# Reshaping a minibinder for ribosomal protein bS16

Our target was bS16, a protein of the small ribosomal subunit, from Candidatus Woesebacteria. The site combined a helix with neighbouring strands and loops, offering hydrophobic side chains among polar and charged ones.

The target sequence: MVTIRLSRYGSKNSLFYRIVVVEKKRKQGGKPLDVIGFWNPTNDQKELKLDKLKSWVEKGASVTKAVEALVQKK

The starting minibinder, 92 residues long: SLEERYRRALRRFERVSGALAERAGDDDESDEVLDMNILLILMFEHLMGSGARREMRRFMRMTLSEQVDELARQIERHPAAFLEFYERHMAQ

Modelled complex:
């Protein structure tokens, strides 16, 4: 099962997130299958490759509630 | 009524978020905890509005339990915004 979720990027002090595609239950700290975006909530900076998001969802990837909420955010 | 929806949403928010915060240890990095933490950050941003840079940084450094307590206070100041966010993203 492939899931699109947010992942903390860098050290524990980092306040920056990646939007990643991962295999569910395989690895919680392993390398993602793809990185399709970034989000920095402290300066409200968001980048998302929507074409990649759509492509993975068409292949059967699930999307977490957090990613859904972030995508709907303007 | 709008008041009934608000009270119901607030009760569920506090019950679900509080229970997860109490169950999660300091080092709980499960997908459920991470997903909830990020939803709380998005809710905080929605309540405070864009440009609350310093407040957001402070909020993100809080524990999950502290974040739930802080949001409870902000919800009282922003009830309509809370209800909108909760029903759209968290009520399912």
């Amino acid at each position: 099962m492939v899931t699109i979720r947010l992942s903390r990027y860098g050290s524990k002090n980092s306040l920056f997130y990646r939007i990643v595609v991962v295999e569910k239950k395989r690895k919680q700290g392993g390398k993602p299958l793809d990185v399709i975006g970034f989000w920095n909530p402290t300066n409200d900076q968001k980048e998302l490759k929507l074409d990649k998001l759509k492509s993975w969802v068409e292949k059967g990837a699930s999307v977490t509630k957090a990613v859904e909420a972030l995508v709907q955010k303007k | 009524s709008l008041e009934e929806r608000y009270r119901r949403a607030l009760r569920r928010f506090e019950r679900v978020s509080g229970a997860l915060a109490e169950r999660a240890g300091d080092d709980d990095e499960s997908d459920e905890v991470l997903d909830m933490n990020i939803l709380l950050i998005l809710m905080f941003e929605h309540l405070m509005g864009s440009g609350a840079r310093r407040e957001m940084r402070r909020f993100m450094r809080m524990t999950l339990s502290e974040q739930v307590d802080e949001l409870a206070r902000q919800i009282e100041r922003h009830p309509a915004a809370f209800l909108e966010f909760y029903e759209r993203h968290m009520a399912q």

All structures and outcomes here were predicted by computation, and none was checked in the laboratory. The binder met the target mainly through its second helix, with help from the third and fifth. Each mutant was compared with the parent sequence, meaning the best design up to that point.

## Asp35Glu

We began in binder helix 2, where Asp35 hydrogen-bonded to the target's Thr64 and the backbone of Ala66. The predicted effect of Asp35Glu on binding was positive.

Glutamate bonded to the backbone of target Lys65 and Ala66 and rested against Ala66. These residues began a helix, where exposed backbone NH groups typically welcome a carboxylate, and the extra methylene probably improved its reach. This mutant became the parent sequence.

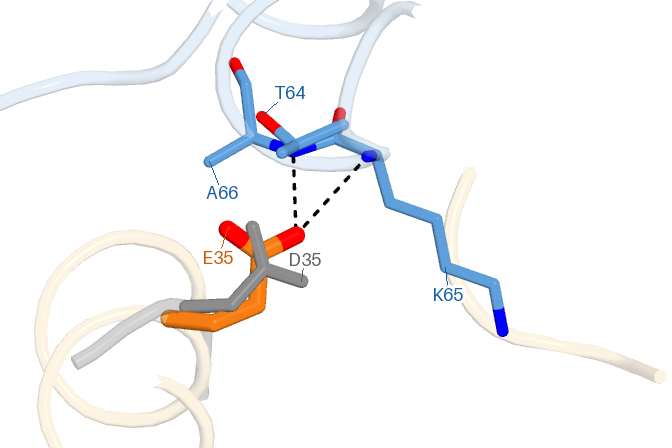
Asp35Glu, with the old side chain in gray, the new in orange, and target Thr64, Lys65 and Ala66 in blue. Dashes in these pictures mark polar contacts in a single prediction; the discussion ignores those that don't recur across predictions.

## Asp26Gly, Ile41Phe and Arg88Asn

Three substitutions came together. The binder's loop residue Asp26 had a backbone hydrogen bond with target Lys12; Ile41, in helix 2, lay against target Tyr17, Trp39 and Pro41; and Arg88, in helix 5, grazed target Gln72. In this binder, the combination reduced predicted binding.

Gly26 and Asn88 made no lasting target contact, and Phe41 lost Pro41. Any of these losses could have mattered, so we could not single one out.

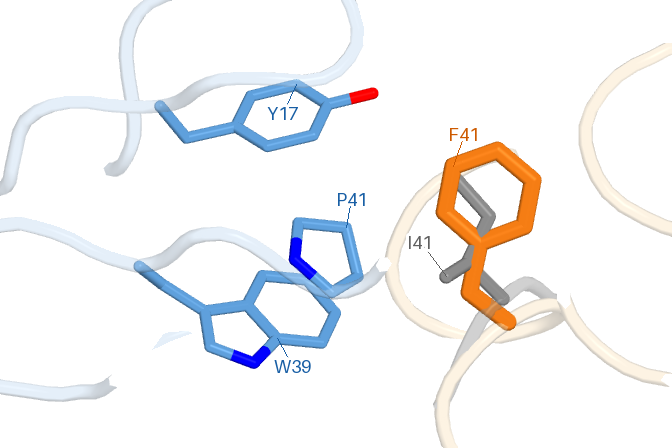
Ile41Phe beside target Tyr17, Trp39 and Pro41.

## Ile41Ala

Here Ile41 changed alone, giving up most of the side chain that met target Tyr17, Trp39 and Pro41. Once Ile41Ala was introduced, the modelled binder was neither tighter nor weaker.

Alanine only brushed Trp39. New contacts elsewhere, including a hydrogen bond from binder Arg53 to the backbone of target Pro41, may have compensated. The parent sequence kept isoleucine.

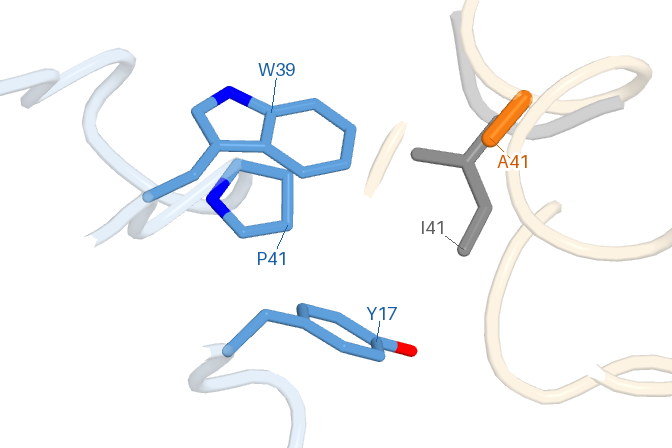
Ile41Ala with target Tyr17, Trp39 and Pro41.

## Leu34Ile, Glu35Gln and Met60Leu

In helix 2, Leu34 touched target Arg8 and Glu35 held the target backbone; in helix 3, Met60 covered target Leu15 and Pro41. Together, these substitutions appeared highly detrimental to predicted binding.

Ile34 and Leu60 kept those partners, with Leu60 adding target Thr42, but Gln35 lost the backbone hydrogen bonds. Trading the carboxylate for a neutral amide was a plausible cause, though this mutant did not isolate it.

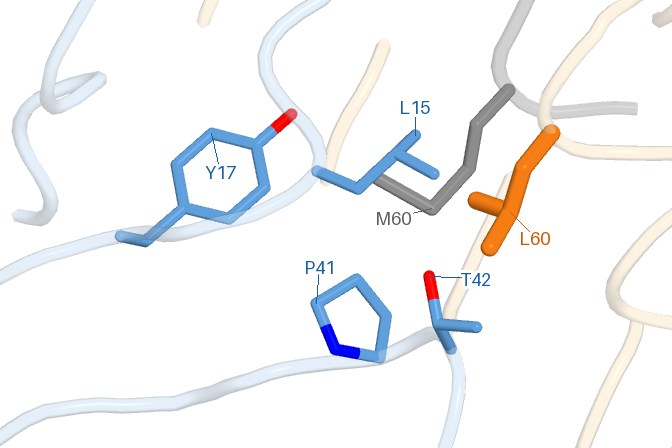
Met60Leu among target Leu15, Tyr17, Pro41 and Thr42.

## Leu39Phe

Leu39, in binder helix 2, leaned on target Lys65 and Ala66. For Leu39Phe, the predicted outcome was a loss of affinity.

The ring kept both partners and added target Ala69. However, binder Leu42 lost target Ala66 and Leu70, and binder His89 lost target Gln72. The extra bulk may have disturbed its neighbours' fit against the target helix.

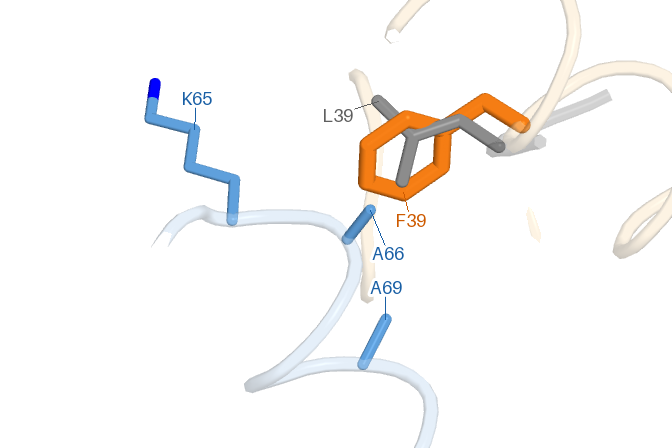
Leu39Phe beside target Lys65, Ala66 and Ala69.

## Glu35Met

Glu35Met put a flexible, nonpolar side chain where the binder had bonded to the backbone of target Lys65 and Ala66. Were it adopted, the target was expected to be held far more weakly.

Methionine merely skimmed those residues, and the hydrogen bonds disappeared. Because this substitution came alone, it suggested that length could not stand in for the carboxylate.

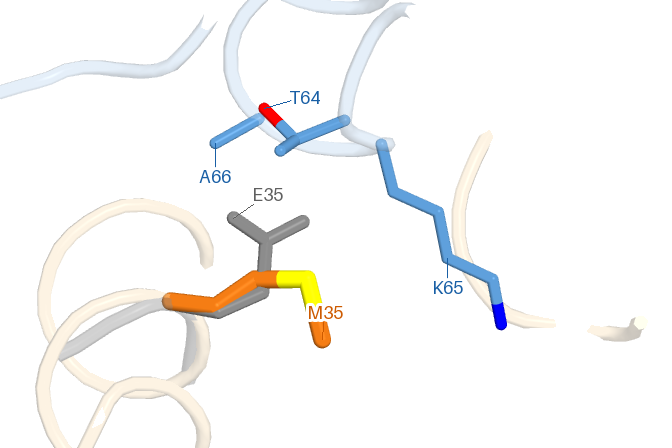
Glu35Met near target Thr64, Lys65 and Ala66.

## His89Trp

Over in binder helix 5, His89 sat against target Ala69 and Gln72. The computed effect of His89Trp on binding was essentially neutral.

Tryptophan kept both contacts and reached target Glu68, while binder Leu39 lost target Lys65. Gains and losses perhaps balanced, and histidine stayed in the parent sequence.

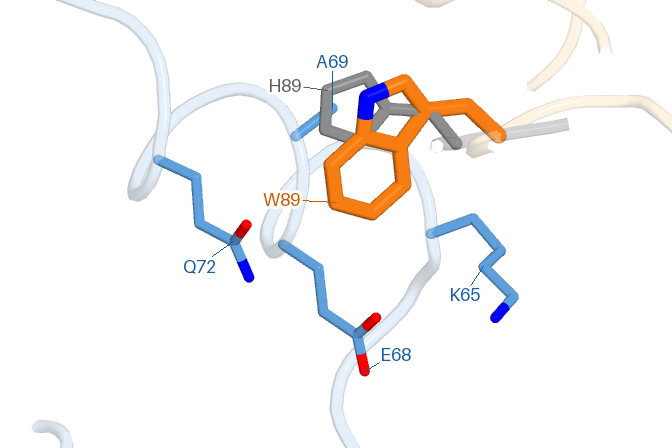
His89Trp with target Lys65, Glu68, Ala69 and Gln72.

## Ile41Val

Ile41Val took one carbon from the helix 2 side chain contacting target Tyr17, Trp39 and Pro41. In this binder, it left predicted binding about the same.

Valine retained Trp39 and Pro41 but lost Tyr17, which gained a hydrogen bond with binder Asn37. As with alanine, the interface seemed to accommodate a smaller residue. The substitution was not carried forward.

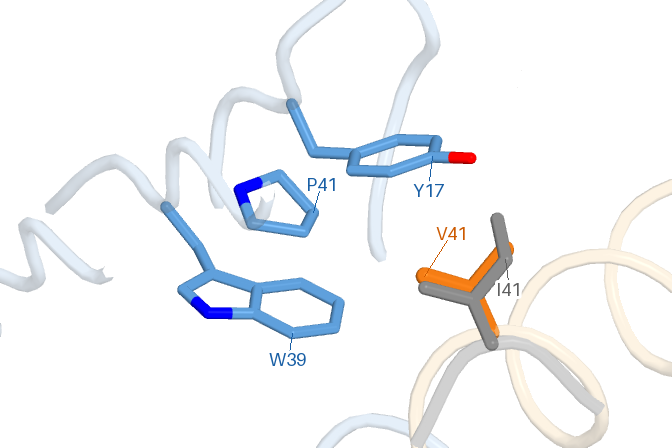
Ile41Val beside target Tyr17, Trp39 and Pro41.

## Arg57Phe

Arg57, in binder helix 3, rested on target Thr42. With Arg57Phe in place, the binder was predicted to hold on about as tightly as before.

Phenylalanine kept Thr42 and added target Leu15, but binder Ile41 and Met56 both lost target Pro41. Hydrophobic contact had apparently just been redistributed, and arginine stayed.

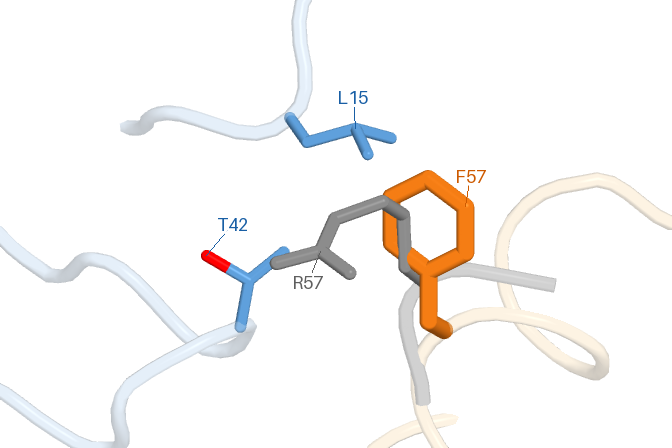
Arg57Phe near target Leu15 and Thr42.

## Glu4Arg, Ile38Ala and Glu45Gln

Glu4, in helix 1, had no stable target contact. In helix 2, Ile38 touched target Leu6, Tyr17 and Ala66, while Glu45 formed a salt bridge with target Lys73 close to the like-charged Asp44. The trio appeared beneficial to modelled binding.

Arg4 still had no steady partner, and Ala38 kept only Tyr17. Gln45 hydrogen-bonded to target Asp44 and the Pro41 backbone while lying against Lys73, and binder Glu35 gained a bond to target Thr64. Those new bonds, or easier seating around the small alanine, might have explained the gain, but no substitution was isolated. All three entered the parent sequence.

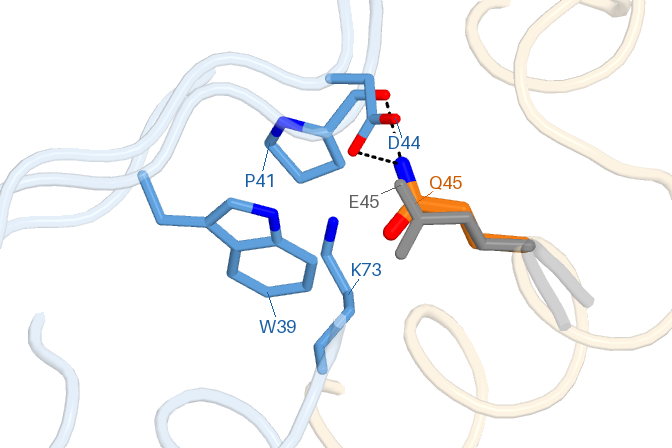
Glu45Gln among target Trp39, Pro41, Asp44 and Lys73.

## Glu35Ile

Binder Glu35 now bonded to target Thr64 as well as the backbone of Lys65 and Ala66. For Glu35Ile, the prediction was lower affinity.

Isoleucine rested on Thr64 alone. A hydrocarbon side chain cannot accept hydrogen bonds, and that contact probably did too little to replace them.

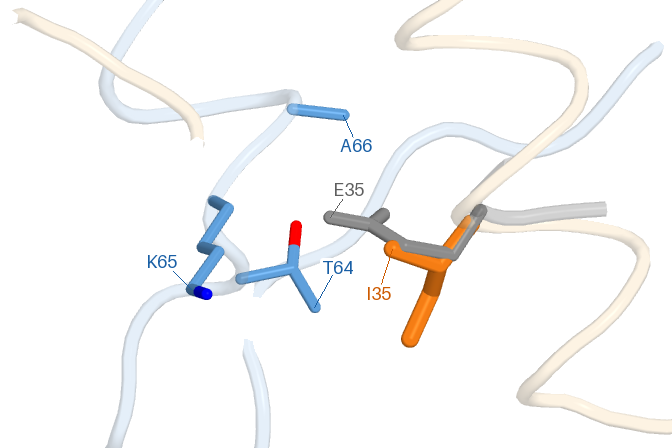
Glu35Ile beside target Thr64, Lys65 and Ala66.

## Asp31His, Glu35Tyr and Arg53Thr

In helix 2, Asp31 grazed target Arg5 and Glu35 held the start of the target helix; in helix 3, Arg53 brushed target Thr42 and Asn43. Had these substitutions been adopted, the predicted hold on the target would have been much weaker.

The mutant could not be placed reliably on the target, so there were no new contacts to interpret. Earlier mutants made the loss of Glu35 a suspect, without clearing the other changes.

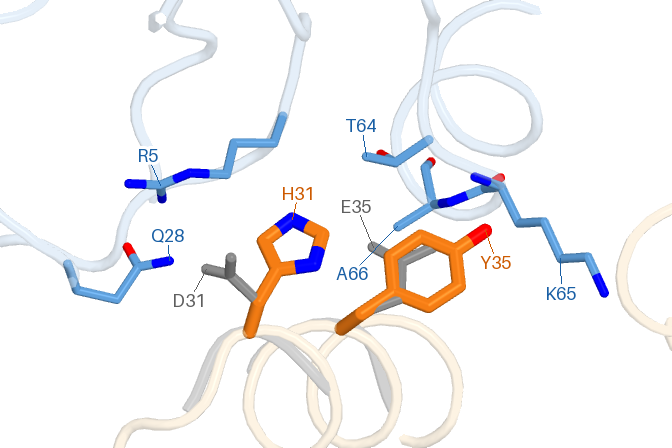
Glu35Tyr and Asp31His, laid onto the parent sequence's pose, near target Arg5, Gln28, Thr64, Lys65 and Ala66.

## Glu35Lys

Glu35Lys reversed the charge of the binder residue bonded to target Thr64, Lys65 and Ala66. Its predicted effect on binding was strongly negative.

Lysine made only glancing contact with Thr64, and the binder shifted on the target. Besides losing the hydrogen bonds, a positive group was probably ill suited to the partially positive start of a helix.

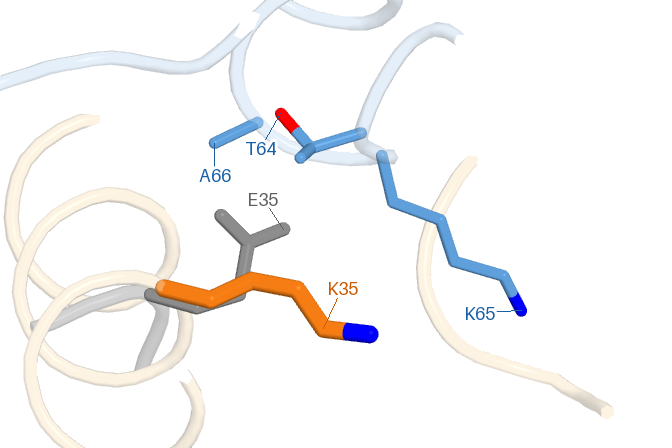
Glu35Lys with target Thr64, Lys65 and Ala66.

## Gln45Asp

Gln45, in binder helix 2, bonded to target Asp44 and the Pro41 backbone and touched Lys73. In this binder, Gln45Asp did not appreciably alter computed binding.

Aspartate exchanged those hydrogen bonds for a salt bridge to Lys73, with the like-charged Asp44 nearby. The two arrangements seemed comparable, which cautioned against crediting the earlier trio's gain simply to removing this charge. Glutamine stayed.

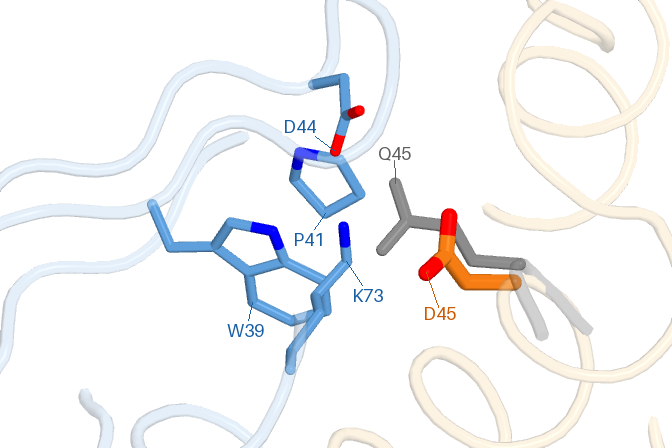
Gln45Asp among target Trp39, Pro41, Asp44 and Lys73.

## His89Asp

We returned to helix 5, where the His89 ring lay against target Ala69 and Gln72. Once His89Asp was introduced, the design became a weaker binder in the predictions.

Aspartate kept Ala69 but lost Gln72. Since tryptophan had preserved both and was tolerated, this position probably preferred a ring's reach to a short, charged side chain.

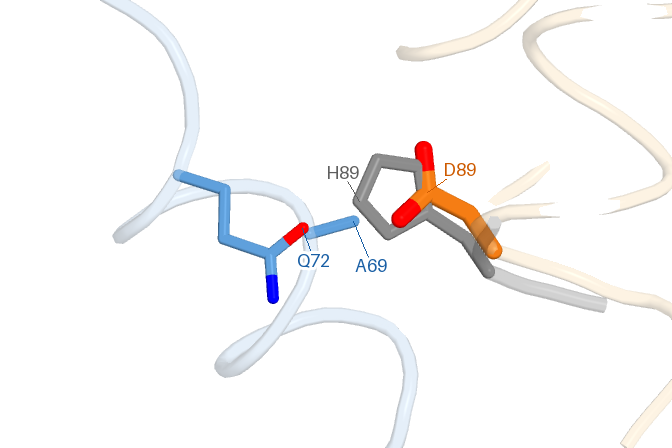
His89Asp beside target Ala69 and Gln72.

## Asn37Tyr

Asn37, in binder helix 2, hydrogen-bonded to target Arg8. Asn37Tyr appeared severely detrimental to predicted binding.

Tyrosine lost that bond and scarcely met target Leu15 and Tyr17. Binder Ala38 and Ile41 also lost Tyr17, and Gln45 lost its bond to target Pro41. The large ring likely unsettled the surrounding interface as well as removing a polar link.

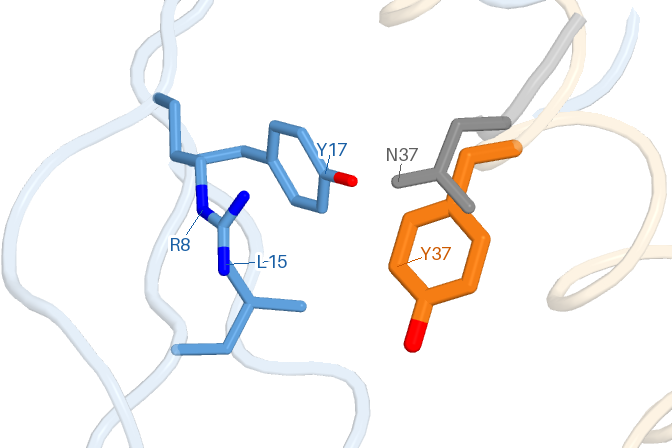
Asn37Tyr near target Arg8, Leu15 and Tyr17.

## What this target wanted from a binder

The best design carried Glu4Arg, Asp35Glu, Ile38Ala and Glu45Gln. It was predicted to bind far better than the starting design, with a confidently modelled interface.

Its sequence: SLERRYRRALRRFERVSGALAERAGDDDESDEVLEMNALLILMFQHLMGSGARREMRRFMRMTLSEQVDELARQIERHPAAFLEFYERHMAQ

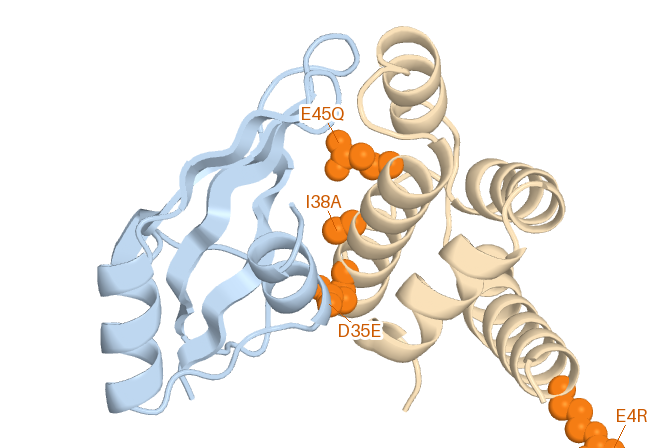
The final complex, with the target in pale blue, the binder in pale orange, and side chains that differ from the start as orange spheres.

Above all, the predictions favored glutamate at binder position 35, reaching the backbone at the start of the target helix. They also favored asparagine at 37, bonded to target Arg8, leucine at 39, and a ring at 89 spanning target Ala69 and Gln72. Glutamine and aspartate served about equally at 45, beside target Asp44 and Lys73.

Hydrophobic contact came also from binder Ala38, Ile41, Leu42, Met56 and Met60, around target Leu15, Tyr17, Trp39, Pro41 and Leu70. Of these binder positions, only 41 was varied alone, and it tolerated smaller side chains.

The predictions argued against nonpolar or positive residues at 35, bulky aromatics at 37 and 39, and aspartate at 89. Extra aromatic surface at 57 or 89 brought no clear gain. What they favored was well-placed hydrogen bonds beside hydrophobic side chains that left their neighbours room to fit.